The target was an IrrE N-terminal-like domain-containing protein from Alphaproteobacteria.

Target sequence: MSGQDFVVPALSWDQIAQTTDSIREQFGLGAQPYFPIMEFIEKVLDQRMSVVTFEVADKHEMANAEGYTDPNGEFIILRDDVYYGAYAGDGRSRFTAAHELGHLALHTRMPLARARPEQSVPPFCLSEPQANQFAAELLMPRCFMMRTDTAAVVIARHGVSYEAATNRLNFLSRKGLLK

Starting nanobody, numbered sequentially rather than by an antibody scheme: QVQLVESGGGLVQPGGSLRLSCAASGFDFDDYSMNWVRQPPGKGLEWVSGILATNGRTTYADSVEGRFTIIRDNDKKMVYLQMTSLKTEDTAVYYCAKDNPLLIMIGVYQGNFQSEGQGTQVTVSS

Predicted complex (target, then binder):
């Protein structure tokens, strides 16, 4: 983690939500509580539309990285276990795929400077927190989230992990955004 | 400083053909995906076509698929849009744009697209 986070232009969490809502609306997926992330990346964006090249690589090629997004926005790579896990409905794998789409949408064609450990950089200026917020907003859109939701309901409705569901509910509760 | 200069527009009858050109300067053209975006009279912008830098793959909006062809020439730093079987609904100002087609599509949908060039007018009329 420490050497992989980058200082990026600030984005508010509302701006990231606006971007994910835009993608969902533009592609007719706004009413889908379970976002078909792998089909979207591989079949829609790559195969049908040719707007990105999607690749799968094995663990030896990827080392410890689960996914990679080209800084020039030309390709996305997922590690093979993540790829198969995401198609199988594994919530963590699905979140990793959405996180990489976040880098495509937010962090291509920009200067990337590594965050130095002694710098106090707010999360809204860091690439990894922004991509995590993108994934959360894409998979668990605010319009479906209710004050009465449990983590179990969120997991079943959106196909996410317990950790992701819990973090999302806590985030929205603190912001006063649960309905 | 990025410059994109569109040309080749004009008046054409339905069913006709036209080729638009975009001259690029001020950036490493070979490294950027390129796109065409259009604005019909009295309507919002819409994305038309894109071509990737890495492998030259092309992509098209459903409304133009099979009729329009995007072409890039890295030696001349040019992008073209070859339009055939033109319809009256193709009447618009056409702009070229750099960067990944998904980014351009998002910007267009959000109303955040700002053209680099003045565009070129295509009018399809009897």

Every structure and every effect on binding described here was computed, not measured.

The first trial combined Tyr32Ser, Leu102Ser and Ile106Leu. In the starting binder, Tyr32 rested against the target's Arg109, Leu102 nestled among the target's Phe27, Leu45 and Leu104, and Ile106 lay on Thr19 and Ile23 of a target helix. With these changes made, binding was predicted to be far poorer, and the start remained the working design. The variant could not be placed reliably on the target. Putting a small, polar serine into a hydrophobic cluster was a plausible cause, although the effects of the three changes could not be separated.

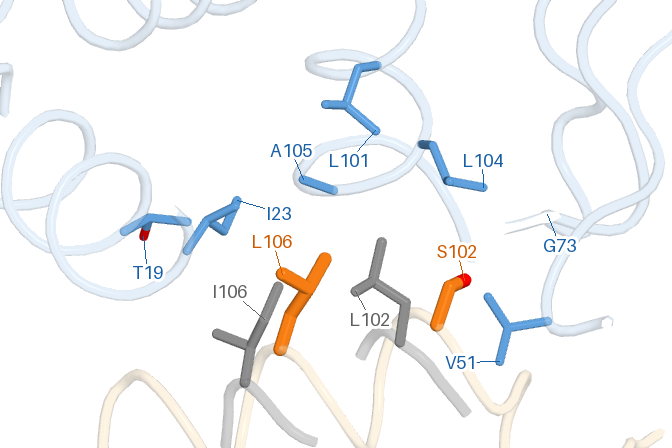
Leu102Ser and Ile106Leu near the target's Thr19, Ile23 and Leu104, with old side chains in gray, new ones in orange and target residues in blue. These views use one predicted model apiece and draw its polar contacts as dashes; the text follows the consensus of the predictions, so the two can differ.

Trial 2 made the single change Leu52Val, shortening a side chain that leaned on Val51 in a target loop. Modelled with the target, the variant was seemingly a weaker binder and was set aside. No dependable complex emerged. Valine keeps the hydrophobic character of leucine but branches next to the backbone, so shape may have mattered here.

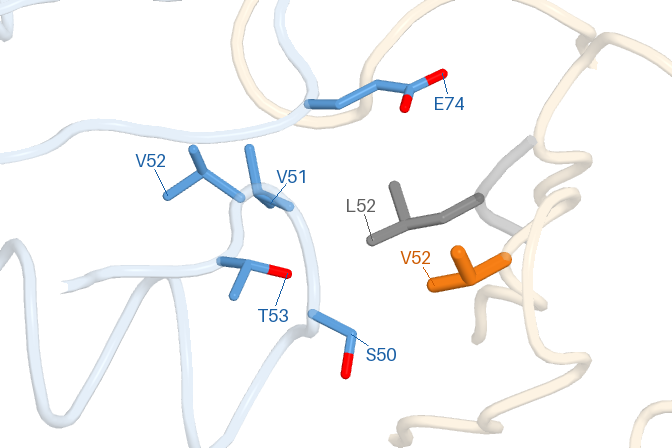
Leu52Val beside the target's Ser50, Val51 and Val52.

Trial 3 brought together Leu52Arg, Thr54Ser and Tyr109Glu. The binder's Leu52 had touched the target's Val51, the threonine had hydrogen-bonded to the target's Glu74, and the tyrosine had covered Ser22, Glu25 and Gln26 on a target helix. Against the target, the variant was predicted to perform worse than the working design. Its position was uncertain, which left only chemistry to reason from. Glutamate would replace a broad ring with a negative charge near the target's Glu25, and arginine would bring charge to a nonpolar contact. Either could have contributed.

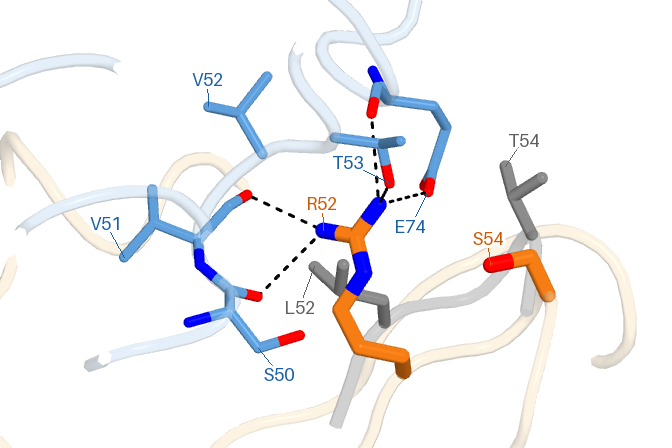
Leu52Arg and Thr54Ser with the target's Val51, Thr53 and Glu74.

Trial 4 altered three consecutive residues through Leu52Ala, Ala53Lys and Thr54Arg. The leucine had met the target's Val51, while the alanine grazed the target's Glu74 and the threonine hydrogen-bonded to it. With all three in place, binding was expected to be comparable, so they were not carried forward. The binder's Ala52 only brushed the target's Met49 and Ser50. Both new basic residues formed salt bridges with the target's Glu74, but the lysine also approached the like charge of the target's Arg109. Elsewhere, hydrogen bonds were exchanged, and the binder's Arg57 lost its salt bridge to the target's Asp46. Gains and losses may have roughly cancelled.

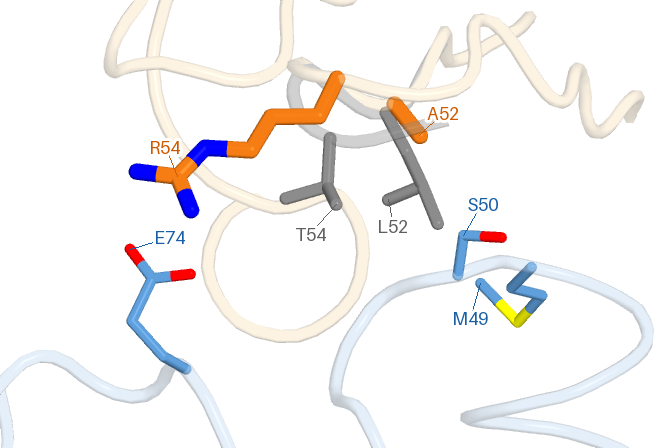
Leu52Ala and Thr54Arg near the target's Met49, Ser50 and Glu74, with the old binder laid onto the new pose.

Trial 5 tested Asp31Pro, at a residue whose backbone hydrogen-bonded to the target's Arg109. In the modelled complex, this variant appeared to be a stronger binder, and it became the working design. The proline made only glancing contact with the target's Asn72, Glu74 and Arg109. The binder's Leu102 also lost touch with the target's Leu104, and the binder's Met105 lost a backbone hydrogen bond to the target's Gln26. These contacts did not explain the gain, though proline may have stiffened the loop.

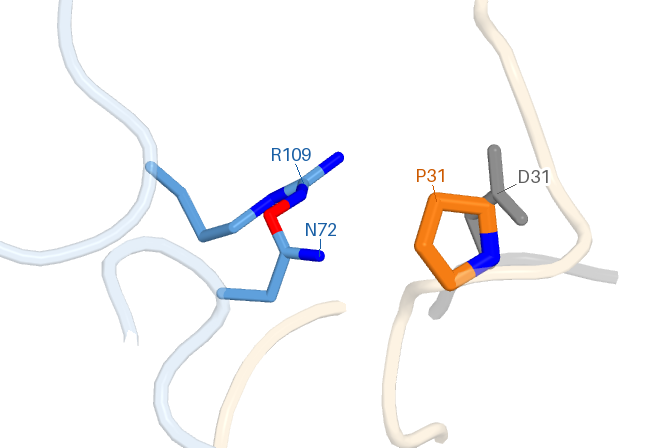
Asp31Pro beside the target's Asn72 and Arg109.

Trial 6 introduced Ala53Val where the alanine's backbone now hydrogen-bonded to the target's Glu74. The variant was computed to perform far worse against the target than the working design. It had no trustworthy binding arrangement, but a branched side chain might have crowded the loop and disturbed that backbone bond.

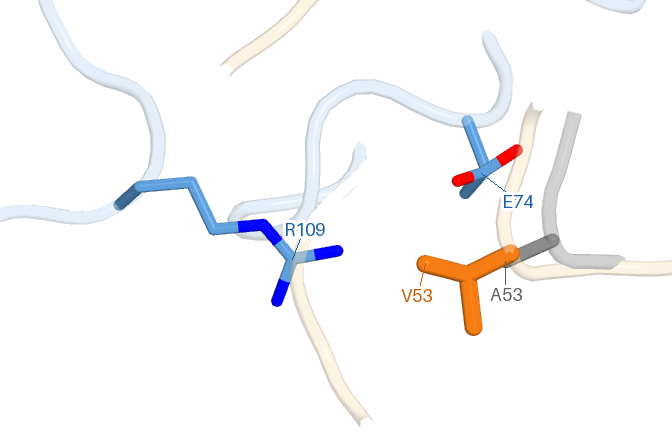
Ala53Val with the target's Glu74 and Arg109.

Trial 7 combined Pro31Gln, Asn55Gly and Pro101Phe. On the binder, Pro31 had skimmed the target's surface, Asn55 had hydrogen-bonded to the target's Thr53, and Pro101 had sat against the target's Val51. Once these changes were made, predicted binding was far poorer, and the variant found no convincing position. Removing two prolines and adding a glycine could have loosened the loops, and the phenyl ring may have been too large for its site. No single change could be blamed.

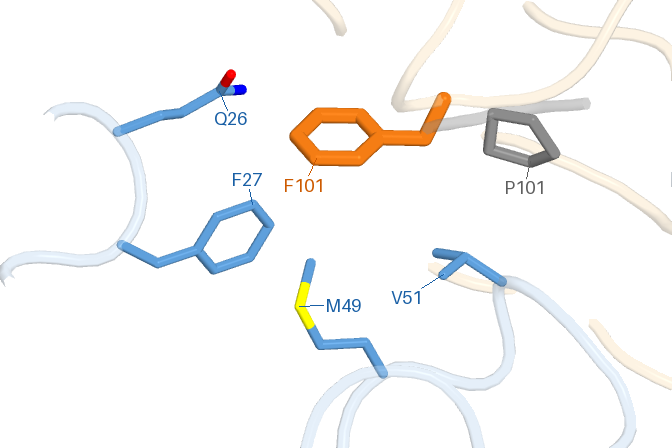
Pro101Phe near the target's Phe27, Met49 and Val51, with the variant laid onto the earlier design's pose.

Trial 8 made the change Met105Ser, at a binder residue that lay against the target's Met49. Modelled with the target, the variant seemed a much weaker binder. Its new contacts could not be read with confidence. Methionine offers a long, pliable, nonpolar surface, and serine was probably too short and too polar to stand in for it.

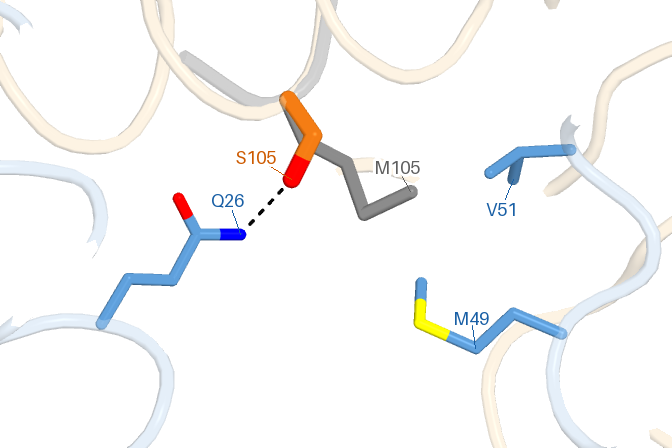
Met105Ser with the target's Gln26, Met49 and Val51.

Trial 9 joined Pro101Phe, Met105Leu and Gln110Asn. The old residues had touched the target's Val51, Met49 and Ser22, respectively, the last with a hydrogen bond. Against the target, the variant was predicted to fare far worse than the working design, and no reliable complex was obtained. Besides the added bulk of phenylalanine, the shorter reach of leucine and asparagine may have mattered, since even conservative changes can pull a contact out of range.

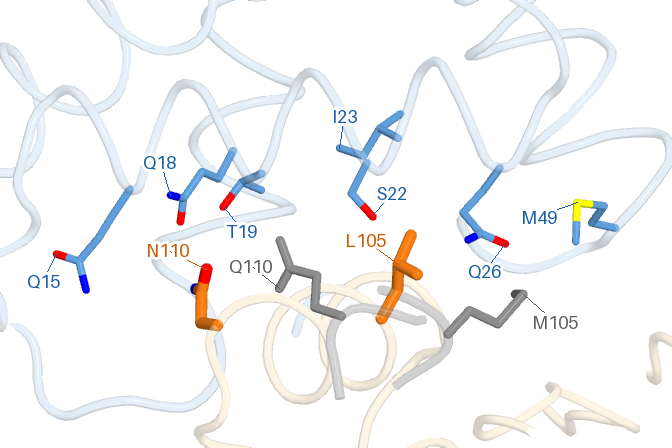
Met105Leu and Gln110Asn near the target's Ser22, Gln26 and Met49.

Trial 10 combined Pro31Asp, Pro101Ser and Gly107Lys. The binder's Pro31 had lightly touched the target's Asn72, Glu74 and Arg109, its Pro101 had rested on the target's Val51, and its Gly107 had no consistent partner. With these changes, binding was expected to be far better, and all three passed into the working design.

The restored aspartate hardly met the target, the serine kept the contact with the target's Val51, and the lysine found no lasting partner. The clearer differences lay at neighbouring residues. The binder's Asn100 traded hydrogen bonds to the backbone of the target's Val51 and Gly73 for bonds to the target's Thr108 and Leu104 backbone, while the binder's Leu102 regained contact with that same leucine. Replacing Pro101 may have freed the binder's loop to settle more snugly, but no variant isolated that change.

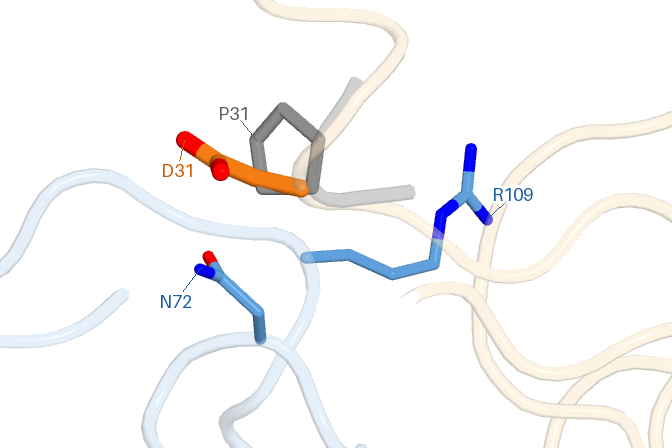
Pro31Asp beside the target's Asn72 and Arg109.

Trial 11 tested Leu52Arg alone, where the leucine now touched both Val51 and Val52 of the target. In the modelled complex, the variant was seemingly a far weaker binder. The arginine stretched along the target from Ser50 to Thr53, hydrogen-bonded to that threonine and formed a salt bridge with the target's Glu74. However, the binder's Ser33 and Ala53 lost their hydrogen bonds to the same glutamate. The arginine probably displaced interactions worth more than those it added.

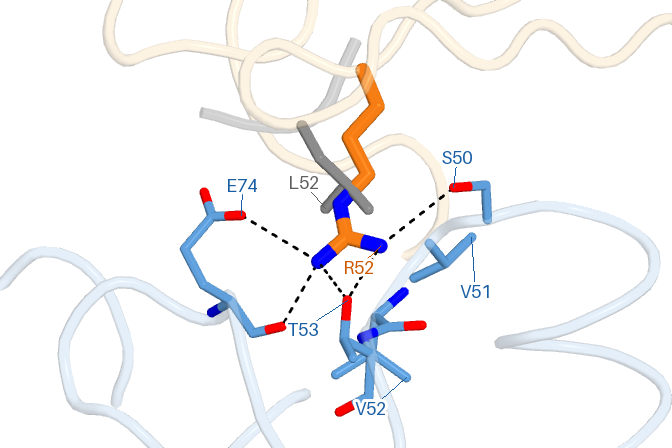
Leu52Arg with the target's Val51, Val52, Thr53 and Glu74.

Trial 12 introduced Asp31Thr, at a residue in only faint contact with the target's Asn72 and Glu74. Against the target, the variant was predicted to perform on par with the working design, which was retained. The threonine hydrogen-bonded to the target's Arg109 through both backbone and side chain. The binder's Tyr32 gained contact with that arginine as the binder's Leu103 lost it. Such polar bonds may have added little because they had to replace bonds to water.

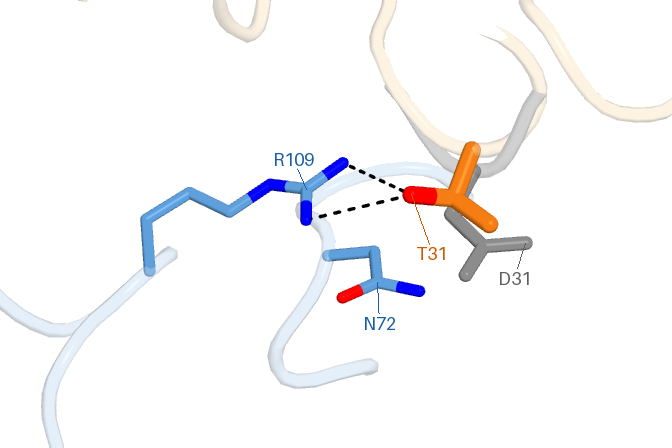
Asp31Thr beside the target's Asn72 and Arg109.

Trial 13 made the change Ser101Phe, where the serine lay against the target's Val51. With this change, computed binding was far poorer. The ring rested on the target's Met49 instead, and the binder lost contacts from Leu52 to the target's Val52 and from Ser33 and Ala53 to the target's Glu74. Bulk at this position seemed to disturb the neighbouring interface, a reading consistent with both earlier variants that carried phenylalanine here.

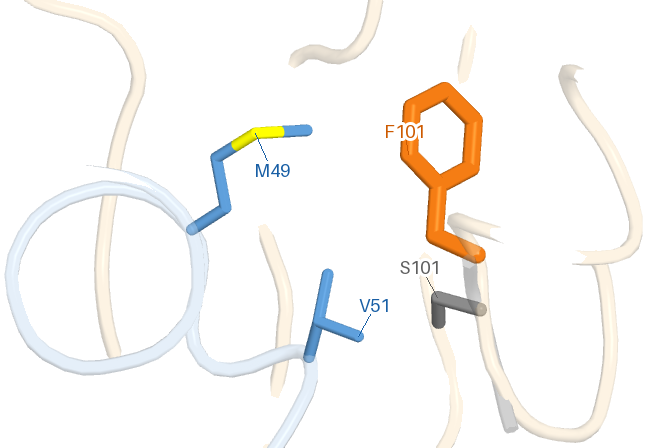
Ser101Phe with the target's Met49 and Val51.

Trial 14 tested Met105Arg. The methionine had lain against the target's Met49, with its backbone hydrogen-bonded to the target's Gln26. Modelled in complex, the variant appeared to bind much more weakly. Arginine still reached the target's Met49, but the binder shifted, and its Leu52 came away from the target's Val51 and Val52. Together with the serine variant, this suggested that length alone was not enough and that the site favored a nonpolar side chain.

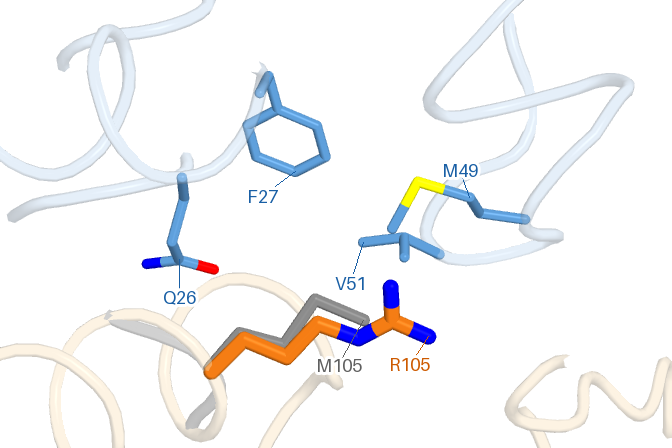
Met105Arg near the target's Gln26, Phe27 and Met49.

Trial 15 combined Leu52Arg, Ser101Ala and Gln110Leu. The leucine had touched the target's Val51 and Val52, the serine had shared Val51, and the glutamine had hydrogen-bonded to the target's Ser22. The variant was predicted to perform worse against the target than the working design. The alanine scarcely reached the target's Val51, and the new leucine lay on the target's Gln18 and Ser22 without a hydrogen bond. Arginine again paired with the target's Glu74 while the binder's Ser33 and Ala53 lost their bonds to it, a likely source of the decline. The drop was smaller than with Leu52Arg alone, but neither companion change could be credited individually.

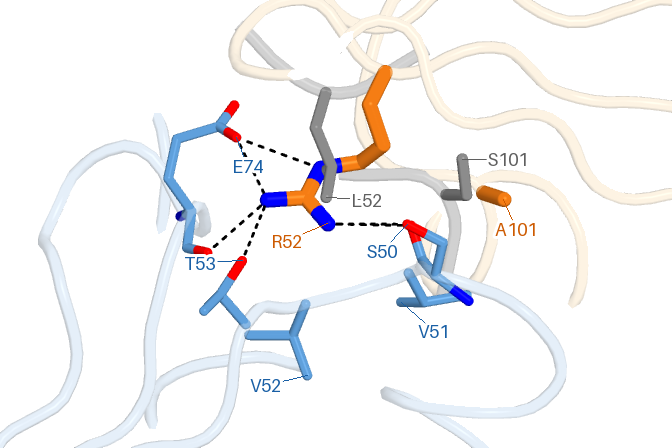
Leu52Arg and Ser101Ala with the target's Ser50, Val51 and Glu74.

Trial 16 brought together Leu52Arg, Asn55Thr and Gln110Arg. The old residues had supplied, in turn, nonpolar contact with the target's Val51 and Val52, a hydrogen bond to its Thr53 and another to its Ser22. With these changes made, binding was expected to be far poorer. The variant could not be positioned with any certainty. Disturbing both hydrogen bonds may have compounded the cost of arginine at binder position 52.

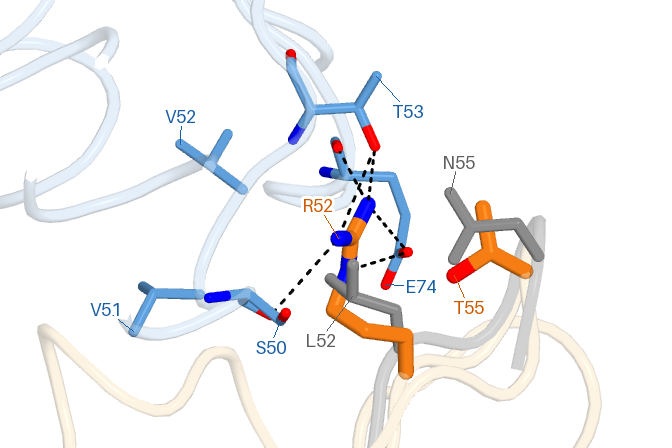
Leu52Arg and Asn55Thr near the target's Val51, Thr53 and Glu74.

The best design overall came from trial 10 and was predicted to bind far better than the start. Because binder position 31 had returned to aspartate, it differed from the start only by Pro101Ser and Gly107Lys.

Final sequence: QVQLVESGGGLVQPGGSLRLSCAASGFDFDDYSMNWVRQPPGKGLEWVSGILATNGRTTYADSVEGRFTIIRDNDKKMVYLQMTSLKTEDTAVYYCAKDNSLLIMIKVYQGNFQSEGQGTQVTVSS

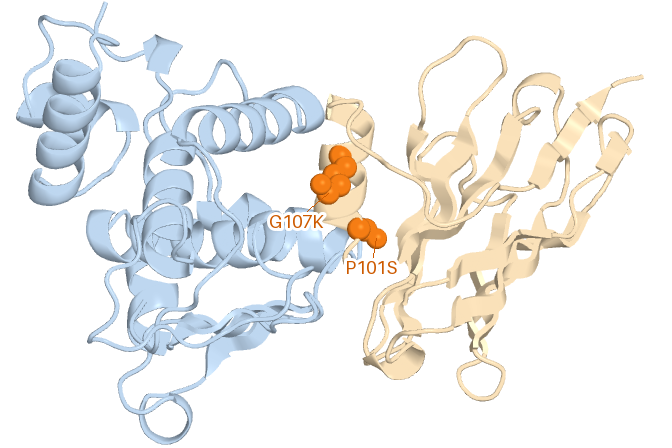
The whole final complex, with the target in pale blue, the binder in pale orange and the side chains changed by Pro101Ser and Gly107Lys as orange spheres.

Taken together, the predictions favored a binder that covered the target's helices with nonpolar side chains. In the confidently modelled final complex, the binder's Leu102 met the target's Phe27, Leu45 and Leu104, its Met105 met the target's Met49, and its Ile106 met the target's Thr19 and Ile23. The binder's Tyr109 and Gln110 added packing and hydrogen bonds at the target's Glu25 and Ser22. Of these binder residues, only Met105 was changed on its own.

Around the target's loops, the predictions favored leucine at binder position 52 and a small residue at 101, both against the target's Val51, with the binder's compact Ser33, Ala53 and Thr54 holding the target's Glu74. The binder's Asn55 and Asn100 supplied further hydrogen bonds, and its Arg57 and Asp99 formed salt bridges with the target's Asp46 and Arg109, respectively. Binder position 31 was tolerant, accepting aspartate, proline or threonine. The binder changes to avoid, as predicted, were serine or arginine at 105, phenylalanine at 101, valine at 52 or 53, and arginine at 52, even though it offered a new salt bridge.